The target is a DUF2147 domain-containing protein from Shimia thalassica.

Target sequence: MKTALRSVAIAATILTAGLAQADILGTWRTEPSDGATLDVKIAACGDALCGHVVDVNGGADASLIGTQIIKGMTGSDAAGYSGGQIFAPDTGKWYRSKISRSGNNISVSGCVAGGLICRSQIWTTR

Starting antibody Fv, numbered sequentially along each chain: VH: EVQLVQSGGDLVQPGGSLRLSCAVSGFTISDYDMTWVRQAPGRGLEWVSLIAPSGQTVYADSVKGRFTISRDNSKNTLYLQMNSLRVEDTAVYYCARYGTLEPFAIEIGYWGQGTLVTVSS VL: DIQMTQSPSALSASVGDRVTITCQASQDIDHILNWYQQKPGKAPKLLIYDADELQTGVPSRFSGGGSGTDFTFTISSLQPEDIATYYCHQNFDEVQTFGQGTKVELK

Folding the sequences together gives this model.
Amino acid sequence: MKTALRSVAIAATILTAGLAQADILGTWRTEPSDGATLDVKIAACGDALCGHVVDVNGGADASLIGTQIIKGMTGSDAAGYSGGQIFAPDTGKWYRSKISRSGNNISVSGCVAGGLICRSQIWTTR
Amino acid sequence: EVQLVQSGGDLVQPGGSLRLSCAVSGFTISDYDMTWVRQAPGRGLEWVSLIAPSGQTVYADSVKGRFTISRDNSKNTLYLQMNSLRVEDTAVYYCARYGTLEPFAIEIGYWGQGTLVTVSS
Amino acid sequence: DIQMTQSPSALSASVGDRVTITCQASQDIDHILNWYQQKPGKAPKLLIYDADELQTGVPSRFSGGGSGTDFTFTISSLQPEDIATYYCHQNFDEVQTFGQGTKVELK
């Protein structure tokens, strides 16, 4: 009669690693560009993570509020976040993206060459 | 100012070996993706190899197993070790750095002057 | 590997003419395509990146367009200093490739 104890505890522990509890959930401020920054809210969207502009600062174009910046991201703080894309509002182009968290910062990258060649920004929690 | 200065080009026999060098200045080599591109006389450009800041490498199929890209971070220098050379490896070899397109687009933005490698009996 | 096919292989044009070069990728590469100019005996020079973005210091008569598999490069009014060979380049994939080149000559 040892089977019931193992199945309940192990299953609950595994399920707590779900995307709804990803540490990058919340609002993040982008690196300044000509003094302007965006506040981007990362939230669950289906089985993935998405990010939308919720505020603008430093003379940034207020029409950007509501713009989707991140789509389709999956992963965890331990494994890193990948599989999704990031939007560059100034050029109107999407790129393969990676995100990693370190403390109150996330490194948000756009990538080419199958994900091999990346450039990154540091976003800070708001 | 970004500069890439190449050396090591020579005339070699088929089956021989040669190491090309590319000394860089104006940037730290380990911060950037670096590449080799070659051009046979009268022909187009052919991408050869890349080394990422992580040290990860990628090769064109035509050189895989024969060529090795590497760098010496203390000398700020990129290398291409070429072994088992063939006549079809005859080309001008360029070292190059990928651009700084902030934040998400990356292209080959800075090129060395080129060095000729001739593989001939 | 992703094959890049340029058209035409060569062309002749007069000063002031509009020149158009096309590049076709063997698969969808989004917008991850660049254009280079090379003059005889010189290293290539980047003109256009990300299909349509003009590199700093490049004259505005140069432009690019397209996405997916079909891309264009245009010189709106050919100048004598534009005589060169032009290459498209994809860095969408880990293994990168160039088109075969298009030689632009004066008539």

Every structure and binding change here comes from a computed assessment of the interface, not from measurement.

## Step 1: Heavy 98 and 105

This step changes heavy tyrosine 98 to lysine and heavy alanine 105 to phenylalanine. Tyr98 rests against the target's Ile117, while Ala105 only grazes its Tyr95.

Predicted affinity decreases, so the starting design remains the current lead. Lys98 merely brushes target Ile117 and Arg119, and Phe105 finds no stable partner. Trading a ring for a positive charge near an arginine may be part of the cost.

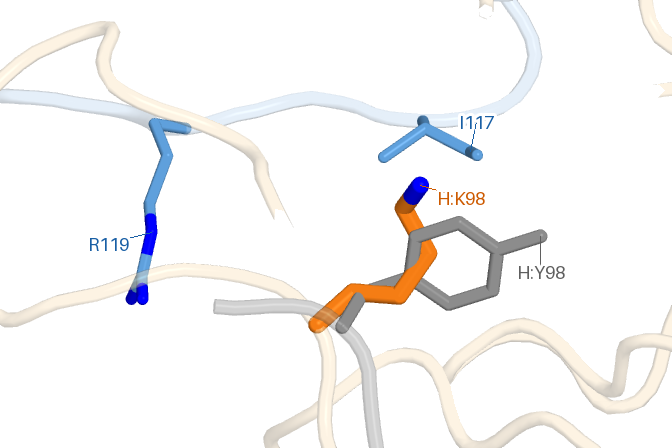
Heavy tyrosine 98 to lysine near target Ile117 and Arg119, with the old side chain gray, the new one orange and the target's residues blue. Here and below, any dashes link polar atoms that lie close in one sampled model; the discussion ignores those that don't recur across predictions.

## Step 2: Heavy 104 and 105

Heavy phenylalanine 104 goes to valine, and heavy alanine 105 to tyrosine. Phe104, in CDR-H3, covers target Ile86, Tyr95, Ser109 and Gly110, while Ala105 just reaches Tyr95.

Predicted affinity is essentially unchanged, and neither replacement is kept. Val104 skims target Arg119, Tyr105 skims Val112 and Ile117, and light Glu94 gains contact with Gly114. The contacts do not explain why losing the Phe104 ring costs so little.

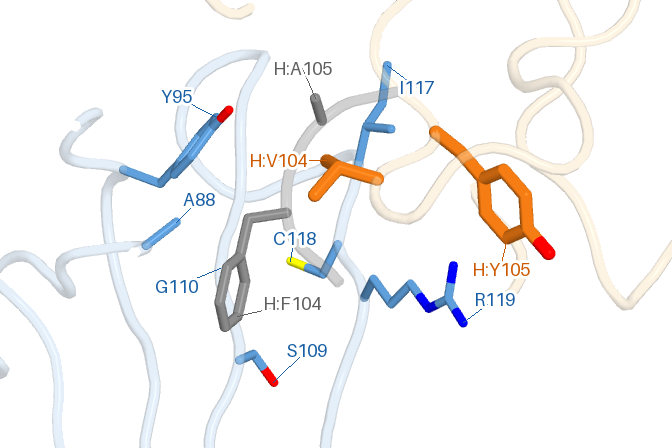
Heavy phenylalanine 104 to valine and alanine 105 to tyrosine, with target Tyr95, Gly110, Ile117 and Arg119.

## Step 3: Light 92 and 94

In CDR-L3, light phenylalanine 92 becomes tyrosine and light glutamate 94 becomes lysine. Phe92 makes backbone-to-backbone hydrogen bonds with target Ala113 and Gly114, and Glu94 leans on Leu116.

The variant is an equally good predicted binder, and the current lead stays. Tyr92 keeps the backbone bonds, while Lys94 only brushes the same target loop and Leu116. With no salt bridge to lose, position 94 seems to tolerate a reversed charge.

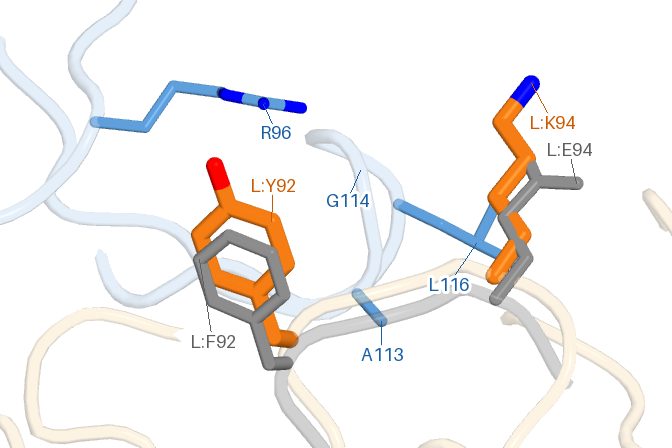
Light phenylalanine 92 to tyrosine and glutamate 94 to lysine, beside target Ala113, Gly114 and Leu116.

## Step 4: Heavy 102 and 106

The replacements are heavy glutamate 102 to arginine and heavy isoleucine 106 to phenylalanine. Glu102 hardly reaches target Arg119, whereas Ile106 sits against Val112, Ile117, Cys118 and Arg119.

Predicted affinity increases, and both enter the current lead. Phe106 keeps those neighbors and extends to target Tyr95 and Gly110, taking them over from heavy Phe104. The backbone of heavy Ala105 now hydrogen-bonds to Arg119. Arg102 has no lasting contact, so fuller coverage of this largely nonpolar patch is the likelier cause, though neither replacement is tested alone.

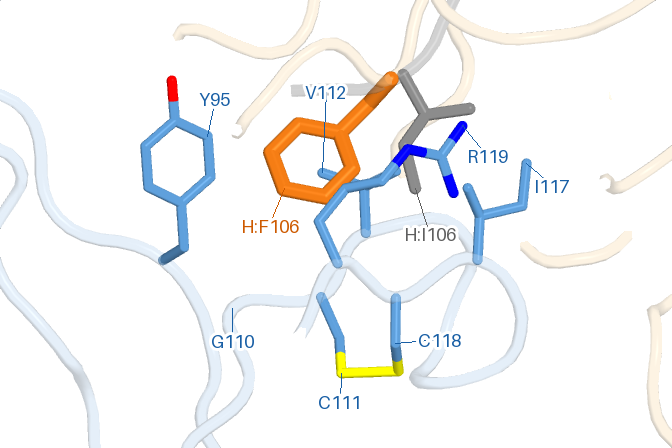
Heavy isoleucine 106 to phenylalanine among target Tyr95, Gly110, Val112, Ile117, Cys118 and Arg119.

## Step 5: Heavy 50 and 106

Heavy leucine 50 changes to methionine, and heavy phenylalanine 106 to histidine. Leu50 touches target Leu116 and Ile117, and Phe106 spans the patch from Tyr95 to Arg119.

This is a poorer predicted binder, so it is set aside. Met50 keeps both contacts. His106 hydrogen-bonds to the backbone of target Gly110 but loses Tyr95, and the bond from heavy Ala105 to Arg119 disappears. A polar ring probably suits this greasy surface less well.

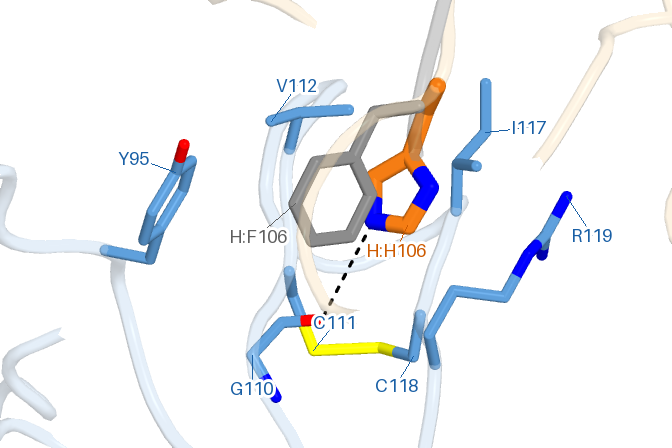
Heavy phenylalanine 106 to histidine, with target Tyr95, Gly110, Val112 and Ile117.

## Step 6: Light 91 and 93

This step takes light asparagine 91 to leucine and light aspartate 93 to serine. Asn91 bonds backbone to backbone with target Ala113, and Asp93 grazes Ala113 and Gly114.

The result is a better predicted binder and becomes the current lead. Leu91 keeps the backbone bond and adds contact with target Val112, while Ser93 stays peripheral. Heavy Thr100 gains a backbone bond to Arg119 as heavy Asp33 loses a salt bridge there. Pairing leucine with valine plausibly helps by burying nonpolar surface.

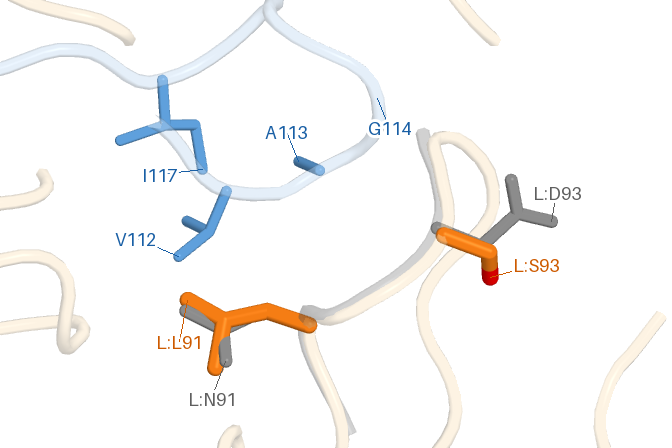
Light asparagine 91 to leucine and aspartate 93 to serine, near target Val112, Ala113 and Gly114.

## Step 7: Heavy 33 and light 91

Heavy aspartate 33 becomes tyrosine, and light leucine 91 becomes glycine. Asp33 lies against target Ile117, while Leu91 touches Val112 and bonds to Ala113.

Predicted affinity decreases sharply, and both are discarded. Tyr33 keeps Ile117 and hydrogen-bonds to the backbone of target Leu116, but heavy Leu50, Val58 and Phe106 each lose a contact. Gly91 retains its backbone bond but gives up Val112. Crowding at 33, a gap at 91, or both could be responsible.

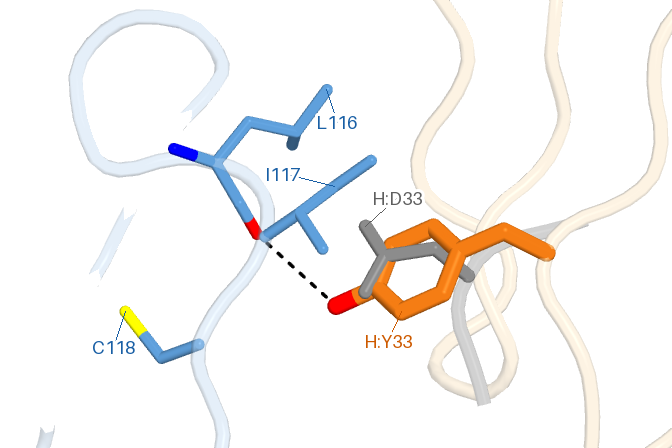
Heavy aspartate 33 to tyrosine beside target Leu116, Ile117 and Cys118.

## Step 8: Heavy 53, 100 and 104

Three heavy residues change: proline 53 to alanine, threonine 100 to isoleucine and phenylalanine 104 to tyrosine. Pro53 has no regular partner, Thr100 bonds through its backbone to target Arg119, and Phe104 now touches Ile86, Ala88 and Gly110.

Predicted affinity increases, and the current lead takes all three. Ala53 stays clear of the target, Ile100 lies against Arg119, and Tyr104 meets Ile86, Tyr95 and Gly110. Heavy Arg102 forms a salt bridge with target Asp90, while heavy Pro103 touches Ala88 and bonds through its backbone to Arg119. Despite a few lost contacts, CDR-H3 as a whole appears better seated.

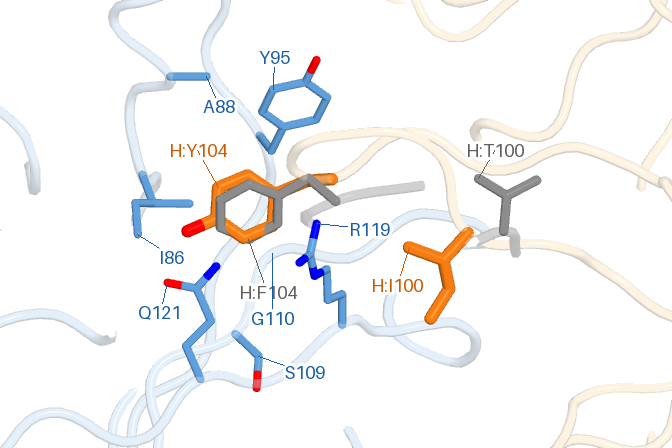
Heavy phenylalanine 104 to tyrosine and threonine 100 to isoleucine, with target Ile86, Tyr95, Gly110 and Arg119.

## Step 9: Heavy 50, light 50 and 52

Heavy leucine 50 goes to tyrosine, light aspartate 50 to histidine and light aspartate 52 to tyrosine. Leu50 now just skims target Leu116 and Ile117. Asp50 hydrogen-bonds to target Lys93 and Tyr95, and Asp52 forms a salt bridge with Lys93.

The variant is a far poorer predicted binder and is dropped. It cannot be placed reliably on the target, so its contacts are unknown. Removing two negative charges beside Lys93 is a plausible cause.

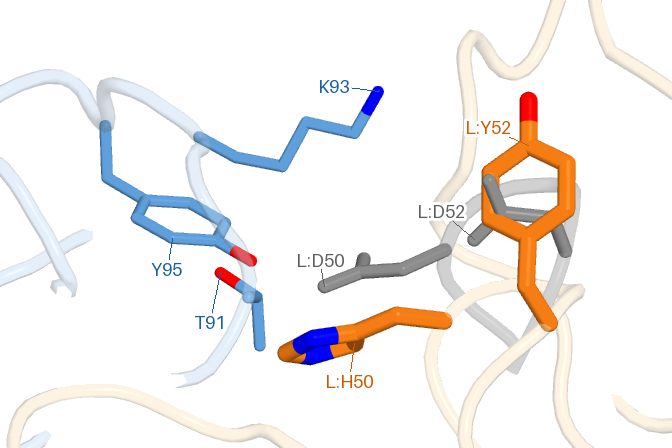
Light aspartate 50 to histidine and aspartate 52 to tyrosine, with target Thr91, Lys93 and Tyr95.

## Step 10: Light 50, 92 and 94

On the light chain, aspartate 50 becomes glutamate, phenylalanine 92 becomes valine and glutamate 94 becomes tyrosine. Asp50 holds target Lys93 and Tyr95, Phe92 bonds to Ala113 and Gly114, and Glu94 touches Leu116.

Predicted affinity decreases steeply, leaving the current lead in place. Yet Glu50 and Val92 keep the hydrogen bonds, and Tyr94 adds one to target Gly114. Farther away, heavy Arg102 and Pro103 lose their hold on Asp90, Ala88 and Arg119. That shift may matter, but the local contacts do not explain the drop.

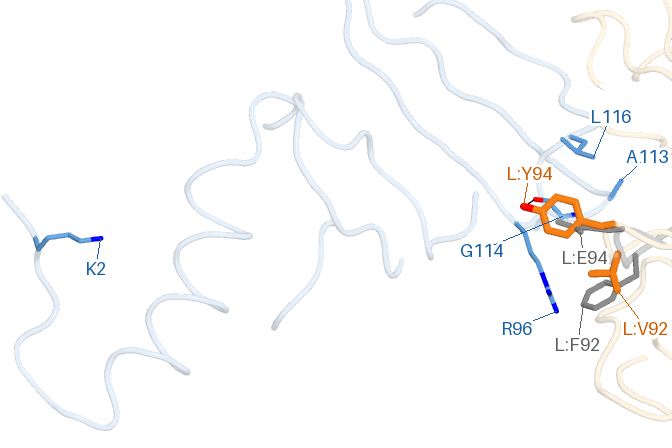
Light phenylalanine 92 to valine and glutamate 94 to tyrosine, near target Arg96, Ala113, Gly114 and Leu116.

## Step 11: Heavy 104, light 91 and 92

Heavy tyrosine 104 changes to arginine, light leucine 91 to arginine and light phenylalanine 92 to histidine. Tyr104 covers target Ile86, Tyr95 and Gly110, Leu91 touches Val112, and both light residues bond to the loop at Ala113.

This is a much poorer predicted binder, and nothing carries forward. The light backbone bonds survive, but Arg91 loses Val112, Arg104 settles on nothing, and heavy Arg102 and Pro103 let go. Charged side chains are probably poor substitutes at these nonpolar contacts.

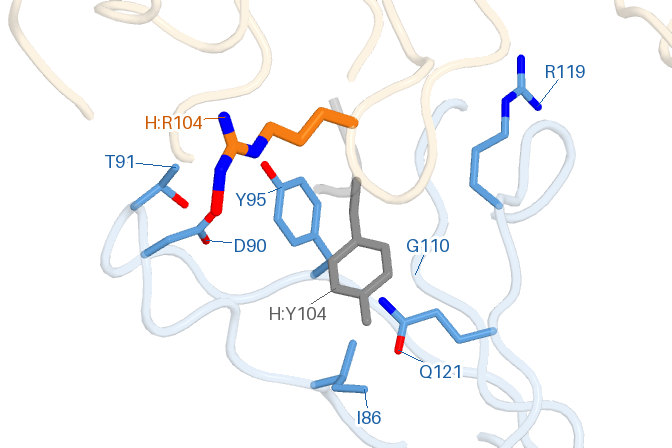
Heavy tyrosine 104 to arginine, with target Ile86, Tyr95, Gly110 and Arg119.

## Step 12: Heavy 52 and 104

The replacements are heavy alanine 52 to threonine and heavy tyrosine 104 to glutamine. Ala52 grazes target Leu116, and Tyr104 rests on Ile86, Tyr95 and Gly110.

Predicted affinity decreases, so the current lead stands. Thr52 reaches Leu116, but heavy Gln56 loses it. Gln104 hydrogen-bonds to target Asp90 and Tyr95 while leaving Ile86 and Gly110, and the Arg102 salt bridge breaks. The new bonds apparently do not repay these losses.

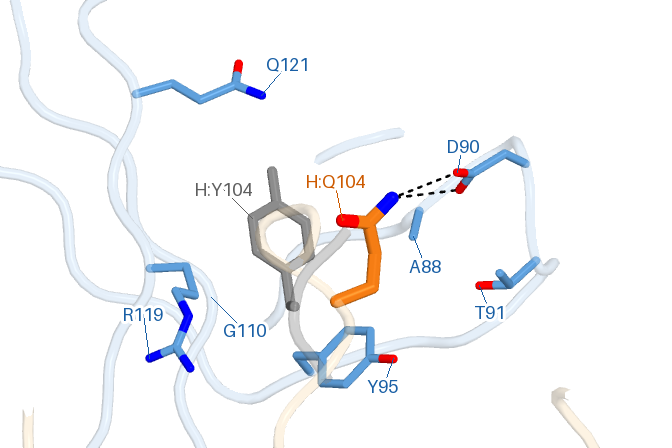
Heavy tyrosine 104 to glutamine among target Asp90, Tyr95 and Gly110.

## Step 13: Heavy 101 and light 50

Heavy leucine 101 becomes isoleucine, and light aspartate 50 becomes phenylalanine. Leu101 only brushes target Arg119, while Asp50 bonds to Lys93 and Tyr95.

A large decrease in predicted affinity rules the pair out. Ile101 has no consistent contact. Phe50 sits against target Tyr95 and Val112 but loses the hydrogen bonds, and heavy Pro103 loses its contacts. Since the glutamate variant also fares badly, this site may need aspartate's short reach as well as its charge.

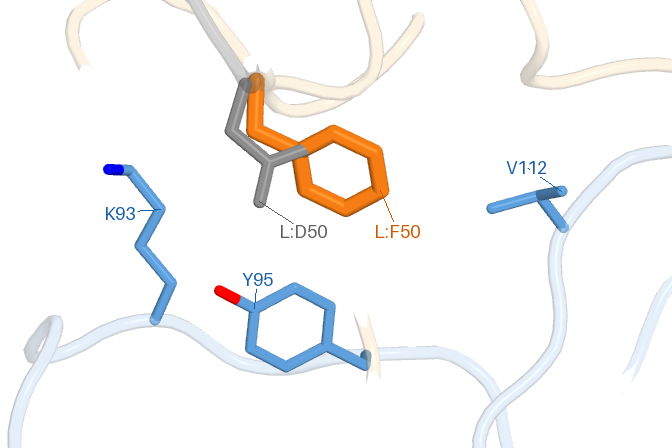
Light aspartate 50 to phenylalanine beside target Lys93, Tyr95 and Val112.

## Step 14: Heavy 102 and 104, light 91

This step changes heavy arginine 102 to isoleucine, heavy tyrosine 104 to alanine and light leucine 91 to proline. Arg102 pairs with target Asp90, Tyr104 covers Ile86, Tyr95 and Gly110, and Leu91 touches Val112.

The variant is a far poorer predicted binder and is not kept. Ile102 and Ala104 move to target Arg119, and Pro91 retains only the Ala113 bond. Losing a salt bridge and two nonpolar contact sites together likely accounts for it.

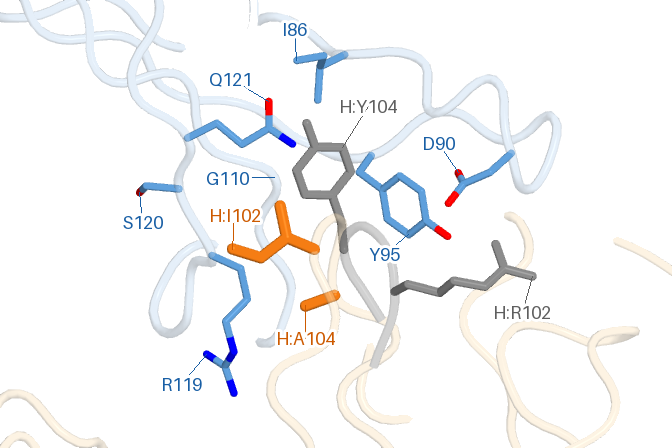
Heavy tyrosine 104 to alanine and arginine 102 to isoleucine, with target Ile86, Asp90, Tyr95 and Arg119.

## Step 15: Light 91 and 93

Light leucine 91 goes to lysine, and light serine 93 to valine. Leu91 touches target Val112 and bonds to Ala113, while Ser93 skims Ala113 and Gly114.

Predicted affinity decreases greatly, and the current lead holds. Both new residues keep those contacts, but light Phe92 loses its bond to Ala113 and heavy Pro103 lets go of Ala88 and Arg119. Touching Val112 seems insufficient, perhaps because lysine brings a charge to a nonpolar spot.

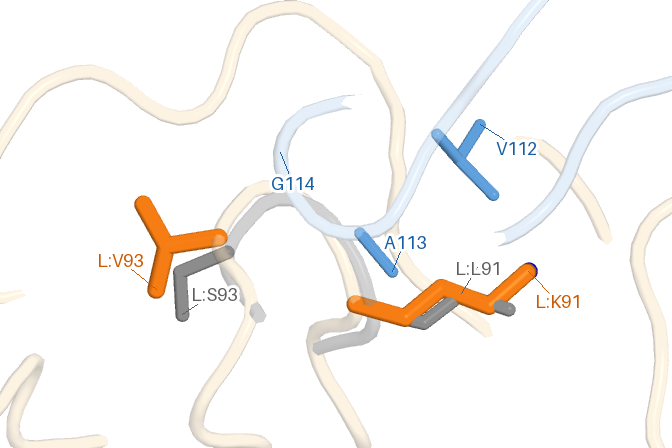
Light leucine 91 to lysine and serine 93 to valine, near target Val112, Ala113 and Gly114.

## What the predictions favor

The best design comes from step 8 and is a far better predicted binder than the start, with a confidently modelled interface. It carries heavy Ala53, Ile100, Arg102, Tyr104 and Phe106, plus light Leu91 and Ser93.

Final sequence: VH: EVQLVQSGGDLVQPGGSLRLSCAVSGFTISDYDMTWVRQAPGRGLEWVSLIAASGQTVYADSVKGRFTISRDNSKNTLYLQMNSLRVEDTAVYYCARYGILRPYAFEIGYWGQGTLVTVSS VL: DIQMTQSPSALSASVGDRVTITCQASQDIDHILNWYQQKPGKAPKLLIYDADELQTGVPSRFSGGGSGTDFTFTISSLQPEDIATYYCHQLFSEVQTFGQGTKVELK

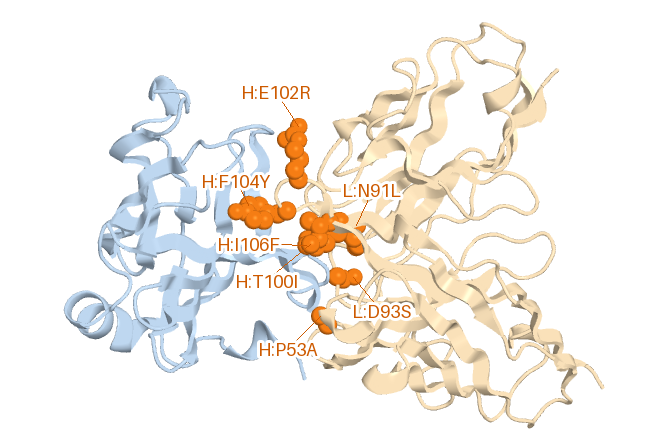
The whole final complex, with the target pale blue, the binder pale orange and the side chains that differ from the start as orange spheres.

The predictions favor nonpolar cover for the target's Val112 and Ile117: phenylalanine at heavy 106 and leucine at light 91, supported by heavy Tyr98. Once CDR-H3 is seated, they favor tyrosine at heavy 104 over target Ile86 and Tyr95, with heavy Arg102 facing Asp90 and heavy Ile100 against Arg119. Target Lys93 is best met by light Asp50, Asp52 and Glu53, while the Ala113 and Gly114 loop pairs with the backbone of light 91 and 92.

Because the replacements come in groups, individual blame is uncertain. Still, the predictions argue against replacing light Asp50, putting a positive charge, glycine or proline at light 91, or trading the rings at heavy 104 and 106 for more polar side chains, even ones that add a hydrogen bond.